User: The target is the DUF3253 domain-containing protein from Labrys.

Target sequence: MVDKDILEQTALRLITALPVGKTLAPADIAQEIAGKASDQWGPLMQPLRRVAVRLAKEGRLVIYRKGQPADPDDFKGVYRLGPVRMD

Starting nanobody, numbered sequentially along the chain: EVQLQASGGGFVQPGGSLRLSCAASGSISRFFAMGWFRQAPGKEREFVSAIQTDDDGKSYYADSVKGRFTISRDNSKNTVYLQMNSLRAEDTATYYCAPPTGSIRSTKYAYWGQGTQVTVSS

Folding the sequences together gives this model.
């Protein structure tokens, strides 16, 4: 059972530790918390998406689709997370 | 969660100066950057300047303001500043501070609060 505060803290910690120019798959965050077994990290994916949307609206991370920032209120499919792009 | 208040606008003659402040109710170091944006009546949103609020402190400027405007921050006061010198009529706009929500220069998805009016006229 995973608190949304732990999801948020883990996401921001891992994003802050990213090498320059890199992004993070949401599954990497879920696996960091719950380990590599998909039946353990899989259930975290939907709550994590909700946390990521909230953080993106607050300007604390960016949701990326196909290498481009996405609208946190209107995106579908595979996404990645990362810092604000400085370019 | 964090509230941002832009202030310091006013009426000034061309060539004059103003200093804008963006006071945050919480730590600005929790963002990657803080930005200044502006919008004149009937015009599109425009990036003005941004500063990284982490340890690097790098600053970014629109071409139209380079050499005239200086962005700065004081993380201990949770405040970002925009020193505007050599003001021109075309700088007339409402100025907003906000954390960028995509790339640092983008106005897309930016979360704008109240702004402060800058009017440059003789």
């Amino acid at each position: 059972m995973v608190d949304k505060d732990i999801l948020e803290q883990t996401a921001l910690r891992l994003i802050t530790a990213l090498p320059v120019g890199k992004t993070l798959a949401p599954a990497d965050i879920a696996q960091e918390i719950a380990g590599k077994a998909s039946d353990q990290w899989g259930p975290l994916m939907q709550p994590l998406r909700r946390v990521a949307v909230r953080l993106a609206k607050e300007g604390r991370l960016v949701i990326y689709r196909k290498g481009q920032p996405a609208d946190p209120d209107d995106f579908k499919g595979v996404y990645r997370l990362g810092p604000v792009r400085m370019d | 969660e964090v509230q941002l208040q832009a202030s310091g606008g006013g009426f000034v003659q061309p060539g004059g100066s103003l200093r804008l402040s963006c006071a945050a109710s919480g730590s600005i170091s929790r963002f990657f950057a803080m930005g200044w944006f502006r919008q004149a009546p009937g015009k599109e949103r425009e990036f003005v300047s941004a500063i990284q609020t982490d340890d690097d402190g790098k600053s970014y400027y629109a071409d139209s303001v380079k050499g005239r405007f200086t962005i700065s921050r004081d993380n201990s006061k949770n405040t970002v500043y925009l020193q505007m010198n050599s003001l021109r009529a075309e700088d007339t706009a409402t100025y907003y501070c906000a954390p960028p929500t995509g790339s640092i220069r983008s106005t897309k998805y930016a979360y704008w609060g109240q702004g402060t009016q800058v009017t440059v006229s003789s």

Model: Every structure and effect on binding described here is computed, not measured.

User: What does G102Y, in the nanobody's CDR3, do?

Model: Predicted binding is about the same, so the starting design remains the template, the best design so far. Gly102 makes a backbone hydrogen bond with target Arg85, which tyrosine trades for packing on target Pro69. Binder Phe32 gains contact with target Met86, while binder Pro99 leaves target Gly59. These gains and losses may cancel.

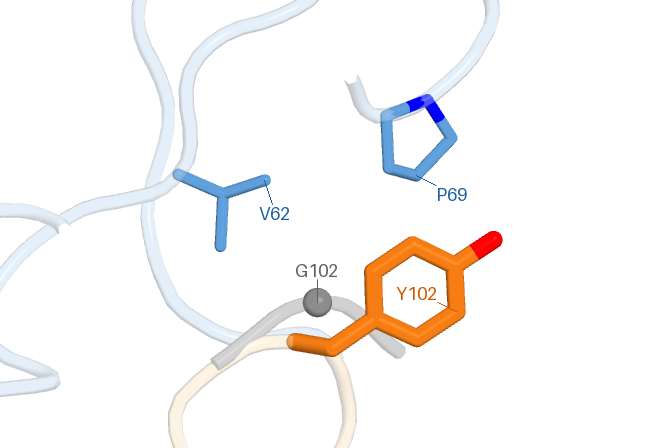
G102Y near target Val62 and Pro69, with the old side chain gray, the new one orange and target residues blue. Here and below, any dashes link polar atoms that lie close in one sampled model; the discussion ignores those that don't recur across predictions.

User: What about P99Y with Y109K, both in CDR3?

Model: Predicted affinity falls. In the template, Pro99 rests on target Gly59, and Tyr109 lies against target Ala70, Asp71 and Pro72. The variant cannot be placed reliably, so its contacts are unknown and neither mutation can be singled out.

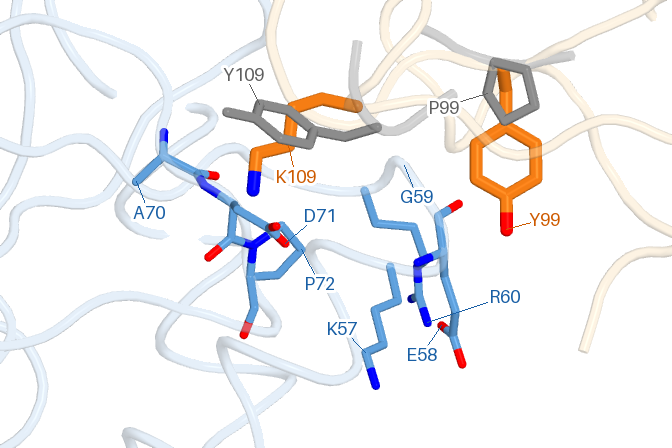
P99Y and Y109K laid onto the template's pose, near target Gly59, Ala70, Asp71 and Pro72.

User: And R105K with Y109V, in the same loop?

Model: This pair is expected to hurt. Arg105 only grazes target Asp87, whereas Tyr109 covers the target's Ala70 to Pro72 stretch. Valine may be too short to replace that ring, though there is no dependable model of the complex to confirm it.

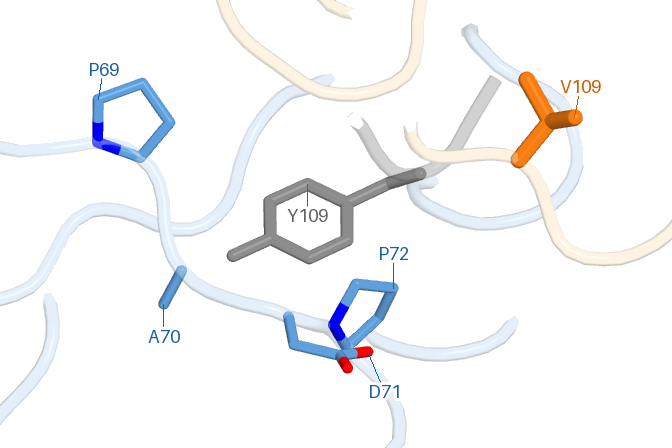
Y109V beside target Pro69, Ala70, Asp71 and Pro72.

User: How do the CDR3 mutations P100T and G102F fare?

Model: Predicted affinity holds roughly steady, and the template stays. Residue 100 has little target contact before or after. Phe102 keeps the backbone bond to target Arg85 and adds packing on Val62 and Pro69. Target Glu58 gains a salt bridge with binder Arg30 and a backbone bond with binder Phe32, which also reaches target Met86. Possibly offsetting this, binder Phe32, Gln52 and Pro99 lose contact with target Pro83, Met86 and Gly59, respectively.

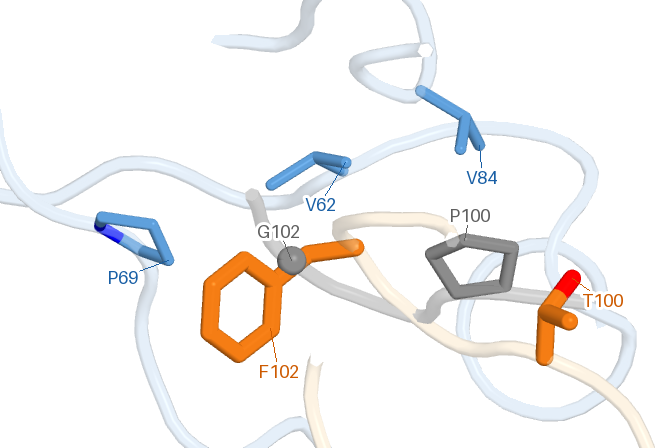
P100T and G102F with target Val62, Pro69 and Val84.

User: What happens with F32A in CDR1 and P100S in CDR3?

Model: Predicted binding is weaker. Phe32 sits against target Arg60, Pro83 and Val84, while Pro100 merely brushes target Gly59 and Val84. No trustworthy pose emerges. Losing the large hydrophobic ring is a plausible cause, but the serine may contribute too.

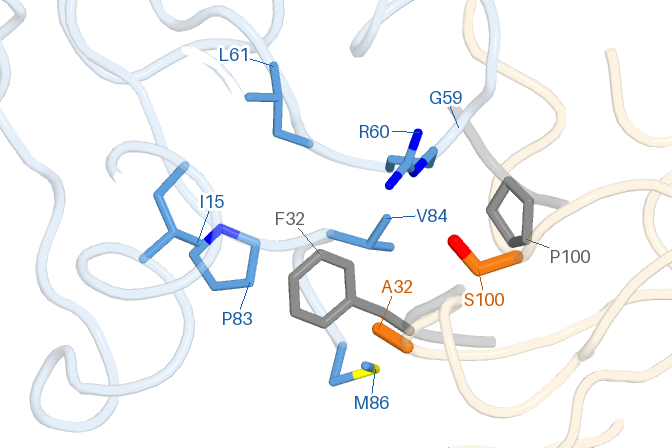
F32A and P100S laid onto the template's pose, near target Gly59, Arg60, Pro83 and Val84.

User: And F31I in CDR1 with S103N in CDR3?

Model: They are predicted to diminish binding. Phe31 leans on target Arg60, and Ser103 on target Arg85. Isoleucine lacks the flat face that an aromatic ring offers an arginine, but the variant's placement is too uncertain to establish a cause.

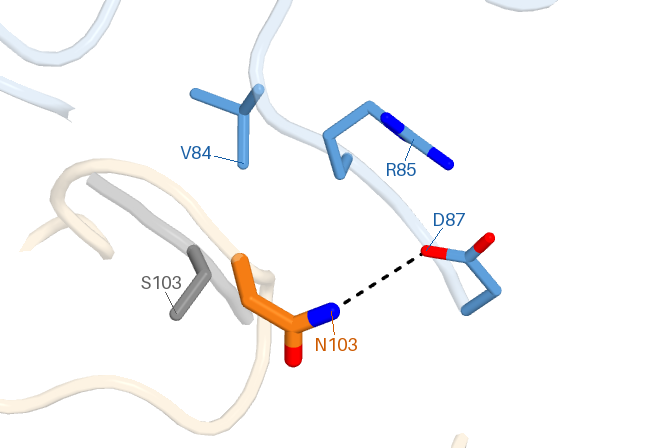
S103N near target Val84, Arg85 and Asp87.

User: What do R105Y and Y109R do in CDR3?

Model: Predicted affinity decreases, and the new side chains cannot be located with confidence. The pair replaces both the glancing contact with target Asp87 and the ring lying on target Ala70 to Pro72. A tyrosine elsewhere in the loop apparently does not compensate.

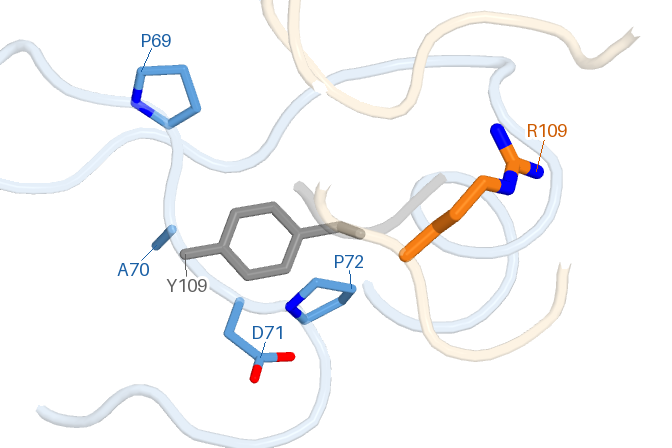
Y109R laid onto the template's pose, beside target Pro69 through Pro72.

User: What about the single CDR3 mutation I104F?

Model: It is expected to hurt. Ile104 forms a backbone hydrogen bond with target Arg85 and nestles against Met86. Phenylalanine is also hydrophobic, yet gives no reliable pose, suggesting that size or shape matters here.

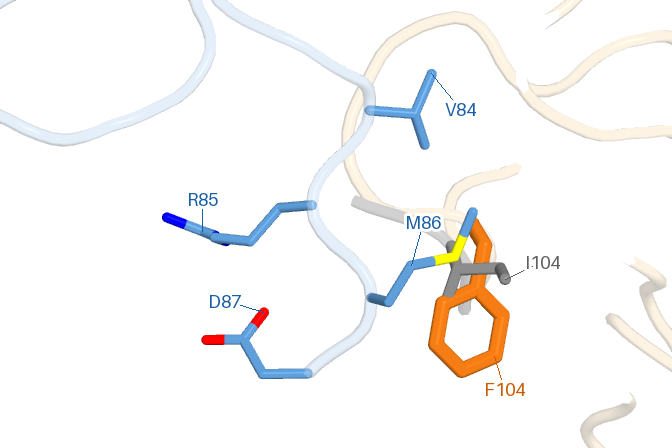
I104F with target Val84, Arg85, Met86 and Asp87.

User: And F31W alone, in CDR1?

Model: Predicted affinity rises, and this variant becomes the template. Where Phe31 rests on target Arg60, Trp31 packs against target Gly59 and hydrogen-bonds to the backbone of Glu58. Tryptophan keeps an aromatic face and adds a ring NH donor, which may explain the gain.

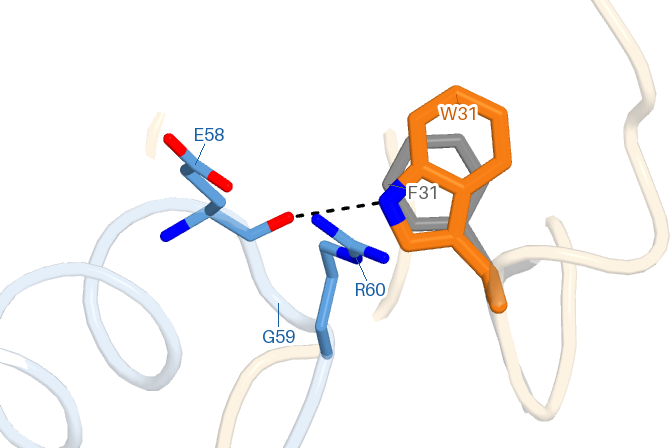
F31W beside target Glu58, Gly59 and Arg60.

User: What follows from A33V in CDR1 and Y111A in CDR3?

Model: Predicted binding is much weaker. Ala33 only skims target Met86, and Tyr111 scarcely reaches target Lys57. The variant has no dependable pose, and those light contacts do not explain so large a loss.

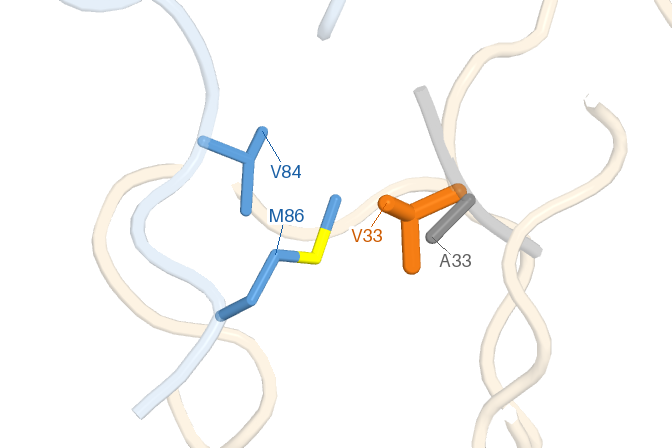
A33V laid onto the template's pose, near target Val84 and Met86.

User: How about F32L in CDR1 with P100T in CDR3?

Model: Predicted affinity falls sharply, leaving the binding geometry unresolved. Leucine may fail to reproduce the fit of Phe32 against target Arg60, Pro83 and Val84. Pro100 has little contact, and P100T is tolerated alongside G102F, but that different context does not clear it here.

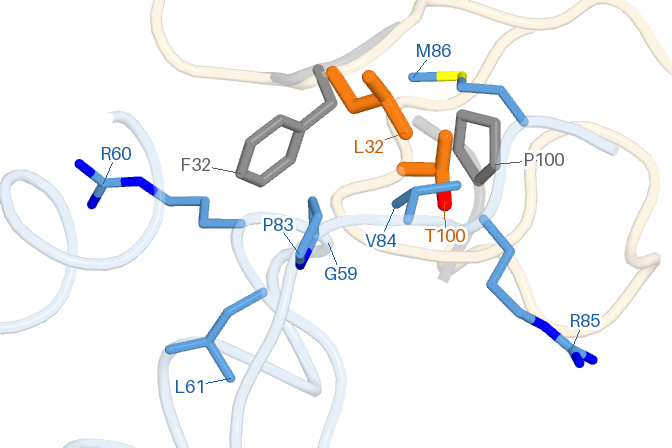
F32L and P100T laid onto the template's pose, near target Gly59, Arg60, Pro83 and Val84.

User: What about T101L and Y109S, both in CDR3?

Model: They are predicted to diminish binding greatly. Thr101 lightly touches target Ala56, Gly59 and Val62, while Tyr109 in this template lies on target Ala70 and Asp71. Where the replacements would sit is uncertain, and this trial alone cannot divide the loss between them.

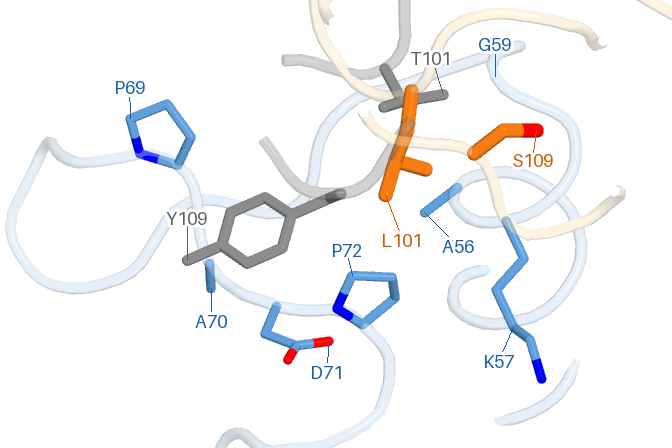
T101L and Y109S with target Ala56, Gly59, Ala70 and Asp71.

User: And Y109S by itself?

Model: Predicted affinity decreases, though less than with the pair. The small serine loses the packing on target Ala70 and Asp71 and finds no stable partner. Binder Trp31 also gives up its hydrogen bond and its contact with target Gly59, resting on Glu58 instead. Binder Arg30 moves from near target Arg60 into a salt bridge with Glu58, and binder Phe32 reaches target Met86, apparently without making up the difference. The comparison suggests that T101L adds its own cost in the pair.

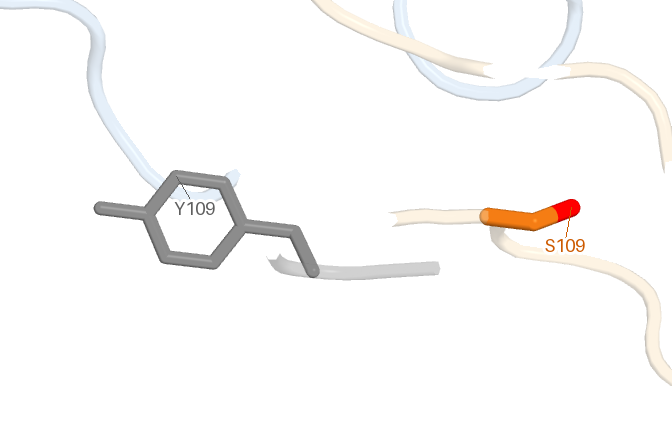
Y109S, with the template laid onto the variant's pose.

User: What does F32L in CDR1 do with G102D in CDR3?

Model: The combination is expected to hurt. It removes the ring lying against target Arg60, Pro83 and Val84, and puts a charge on the residue whose backbone bonds to target Arg85. Without a reliable pose, either change could be responsible.

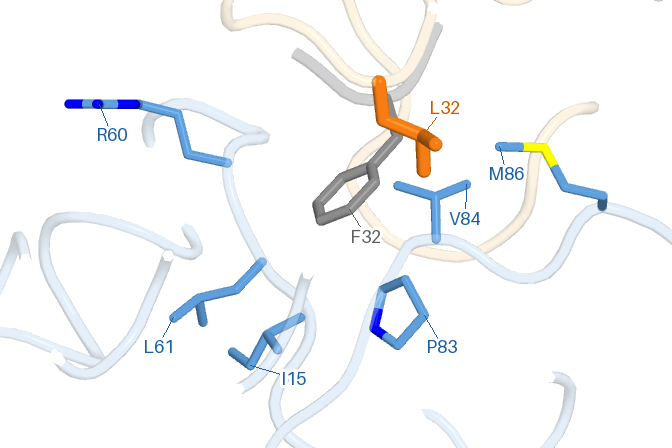
F32L laid onto the template's pose, near target Arg60, Pro83 and Val84.

User: And F32L with the CDR3 mutation Y109P?

Model: Predicted binding is far weaker. Aromatic rings disappear from both the target's Pro83 and Val84 patch and its Ala70 and Asp71 patch. Proline might also distort the binder's loop, although no convincing model of the complex is available to show this.

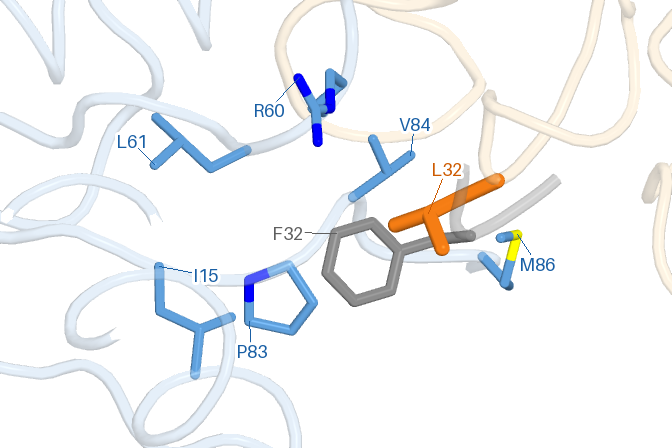
F32L among target Ile15, Arg60, Leu61, Pro83 and Val84.

User: What does I104V do on its own in CDR3?

Model: Predicted affinity falls. Valine retains both the backbone bond to target Arg85 and the contact with Met86, while binder Phe32 loses its contact with target Arg60. The shorter side chain may bury less surface, but the contacts at 104 do not themselves explain the result.

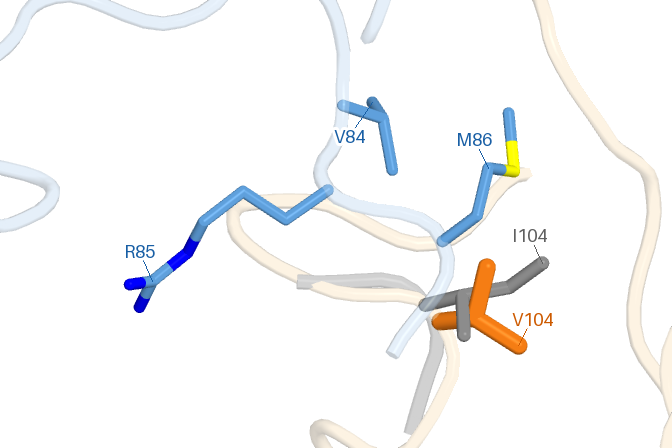
I104V beside target Val84, Arg85 and Met86.

User: How about the CDR3 neighbours S103F and I104L?

Model: Together they are predicted to diminish binding. Residue 103 switches from target Arg85 to Pro69. Leu104 still touches target Met86 but lacks the backbone bond to Arg85. A looser hold on that arginine is a reasonable explanation, with neither mutation isolated.

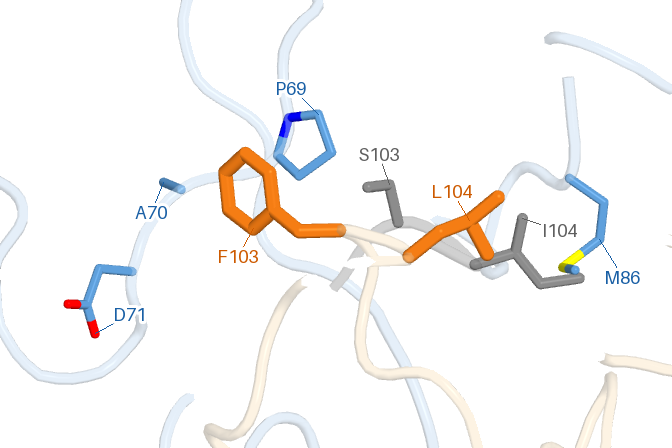
S103F and I104L near target Pro69 and Met86, with the template laid onto the variant's pose.

User: And Q52R in CDR2 with S103E in CDR3?

Model: Predicted binding is stronger, and both mutations join Trp31 in the template. Arg52 packs against target Met86, as glutamine does. Glu103 keeps serine's contact with target Arg85 and adds a salt bridge to it, while binder Ile104 gains contact with target Val84. The charge pairing may contribute, but the gain belongs to the two mutations together.

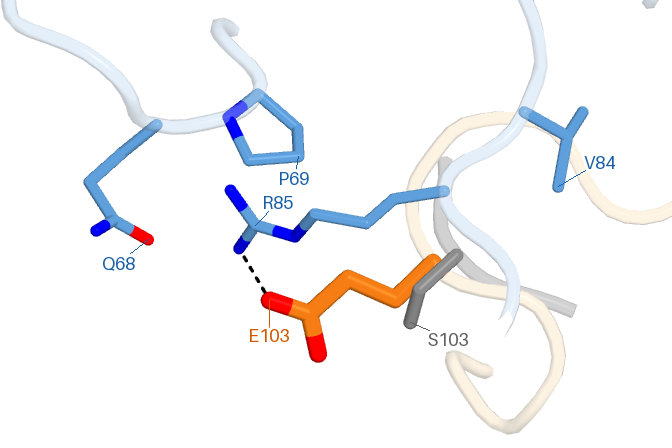
S103E with target Gln68, Pro69, Val84 and Arg85.

User: What about T101Y with I104V, in CDR3?

Model: They are predicted to boost binding greatly, and both enter the template. Whereas Thr101 hardly meets the target, Tyr101 packs against target Ala56, Val62 and Pro72 and hydrogen-bonds to the backbones of Ile63 and Ala70. Val104 keeps the bond to target Arg85 and the contact with Met86, but not Val84. Binder Pro99 gains contact with target Gly59, and binder Glu103 loses its salt bridge. Since I104V alone is expected to hurt an earlier template, tyrosine is the likelier source of the gain, though it is never tried alone.

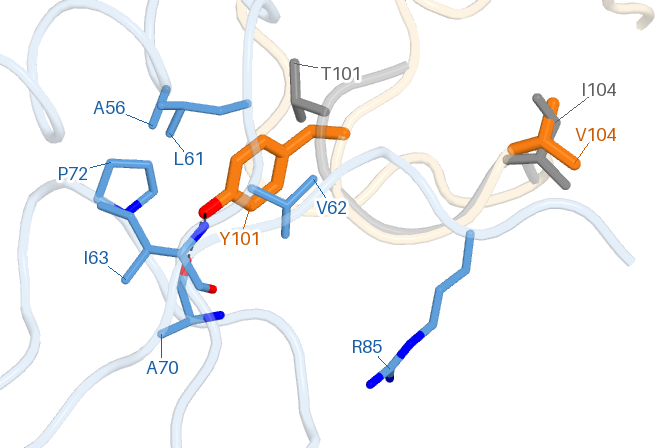
T101Y and I104V with target Ala56, Val62, Ile63, Ala70, Pro72 and Arg85.

User: Which design is best overall?

Model: The one carrying F31W, Q52R, T101Y, S103E and I104V. Its predicted binding is much stronger than the starting design's, and its interface is modelled with confidence.

Final sequence: EVQLQASGGGFVQPGGSLRLSCAASGSISRWFAMGWFRQAPGKEREFVSAIRTDDDGKSYYADSVKGRFTISRDNSKNTVYLQMNSLRAEDTATYYCAPPYGEVRSTKYAYWGQGTQVTVSS

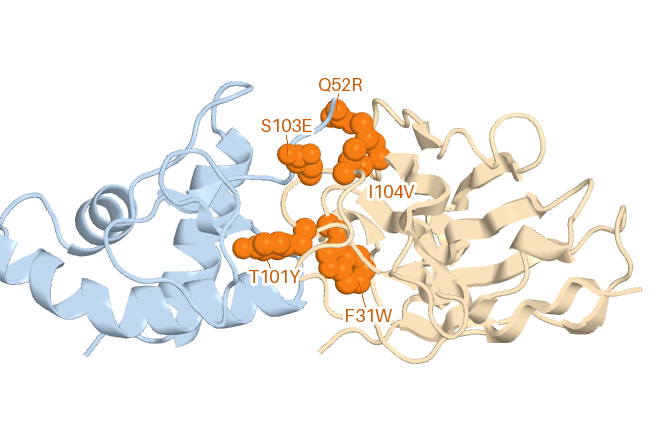
The whole final complex, with the target pale blue, the binder pale orange and side chains that differ from the start as orange spheres.

User: What does this target want from a binder?

Model: The predictions favor aromatic side chains, especially ones that can also hydrogen-bond to the target's backbone. Binder Trp31 does so at target Glu58, and binder Tyr101 at target Ile63 and Ala70. Binder Phe32 covers target Pro83 and Val84, and binder Tyr109 covers target Ala70 to Pro72. In the final model, binder Tyr111 also rests on target Lys57 and hydrogen-bonds to Asp73.

They also favor backbone pairing of binder Gly102 and residue 104 with target Arg85, with isoleucine or valine at 104 joining binder Arg52 and Tyr60 around target Met86. Glutamate at binder position 103 is expected to help in combination with Arg52, although its salt bridge does not persist.

The predictions argue against phenylalanine at 104, and against shortening it to valine as a lone change. They also discourage replacing Phe32 or Tyr109 with non-aromatic residues: every such variant has weaker predicted binding, though only Y109S is tried in isolation.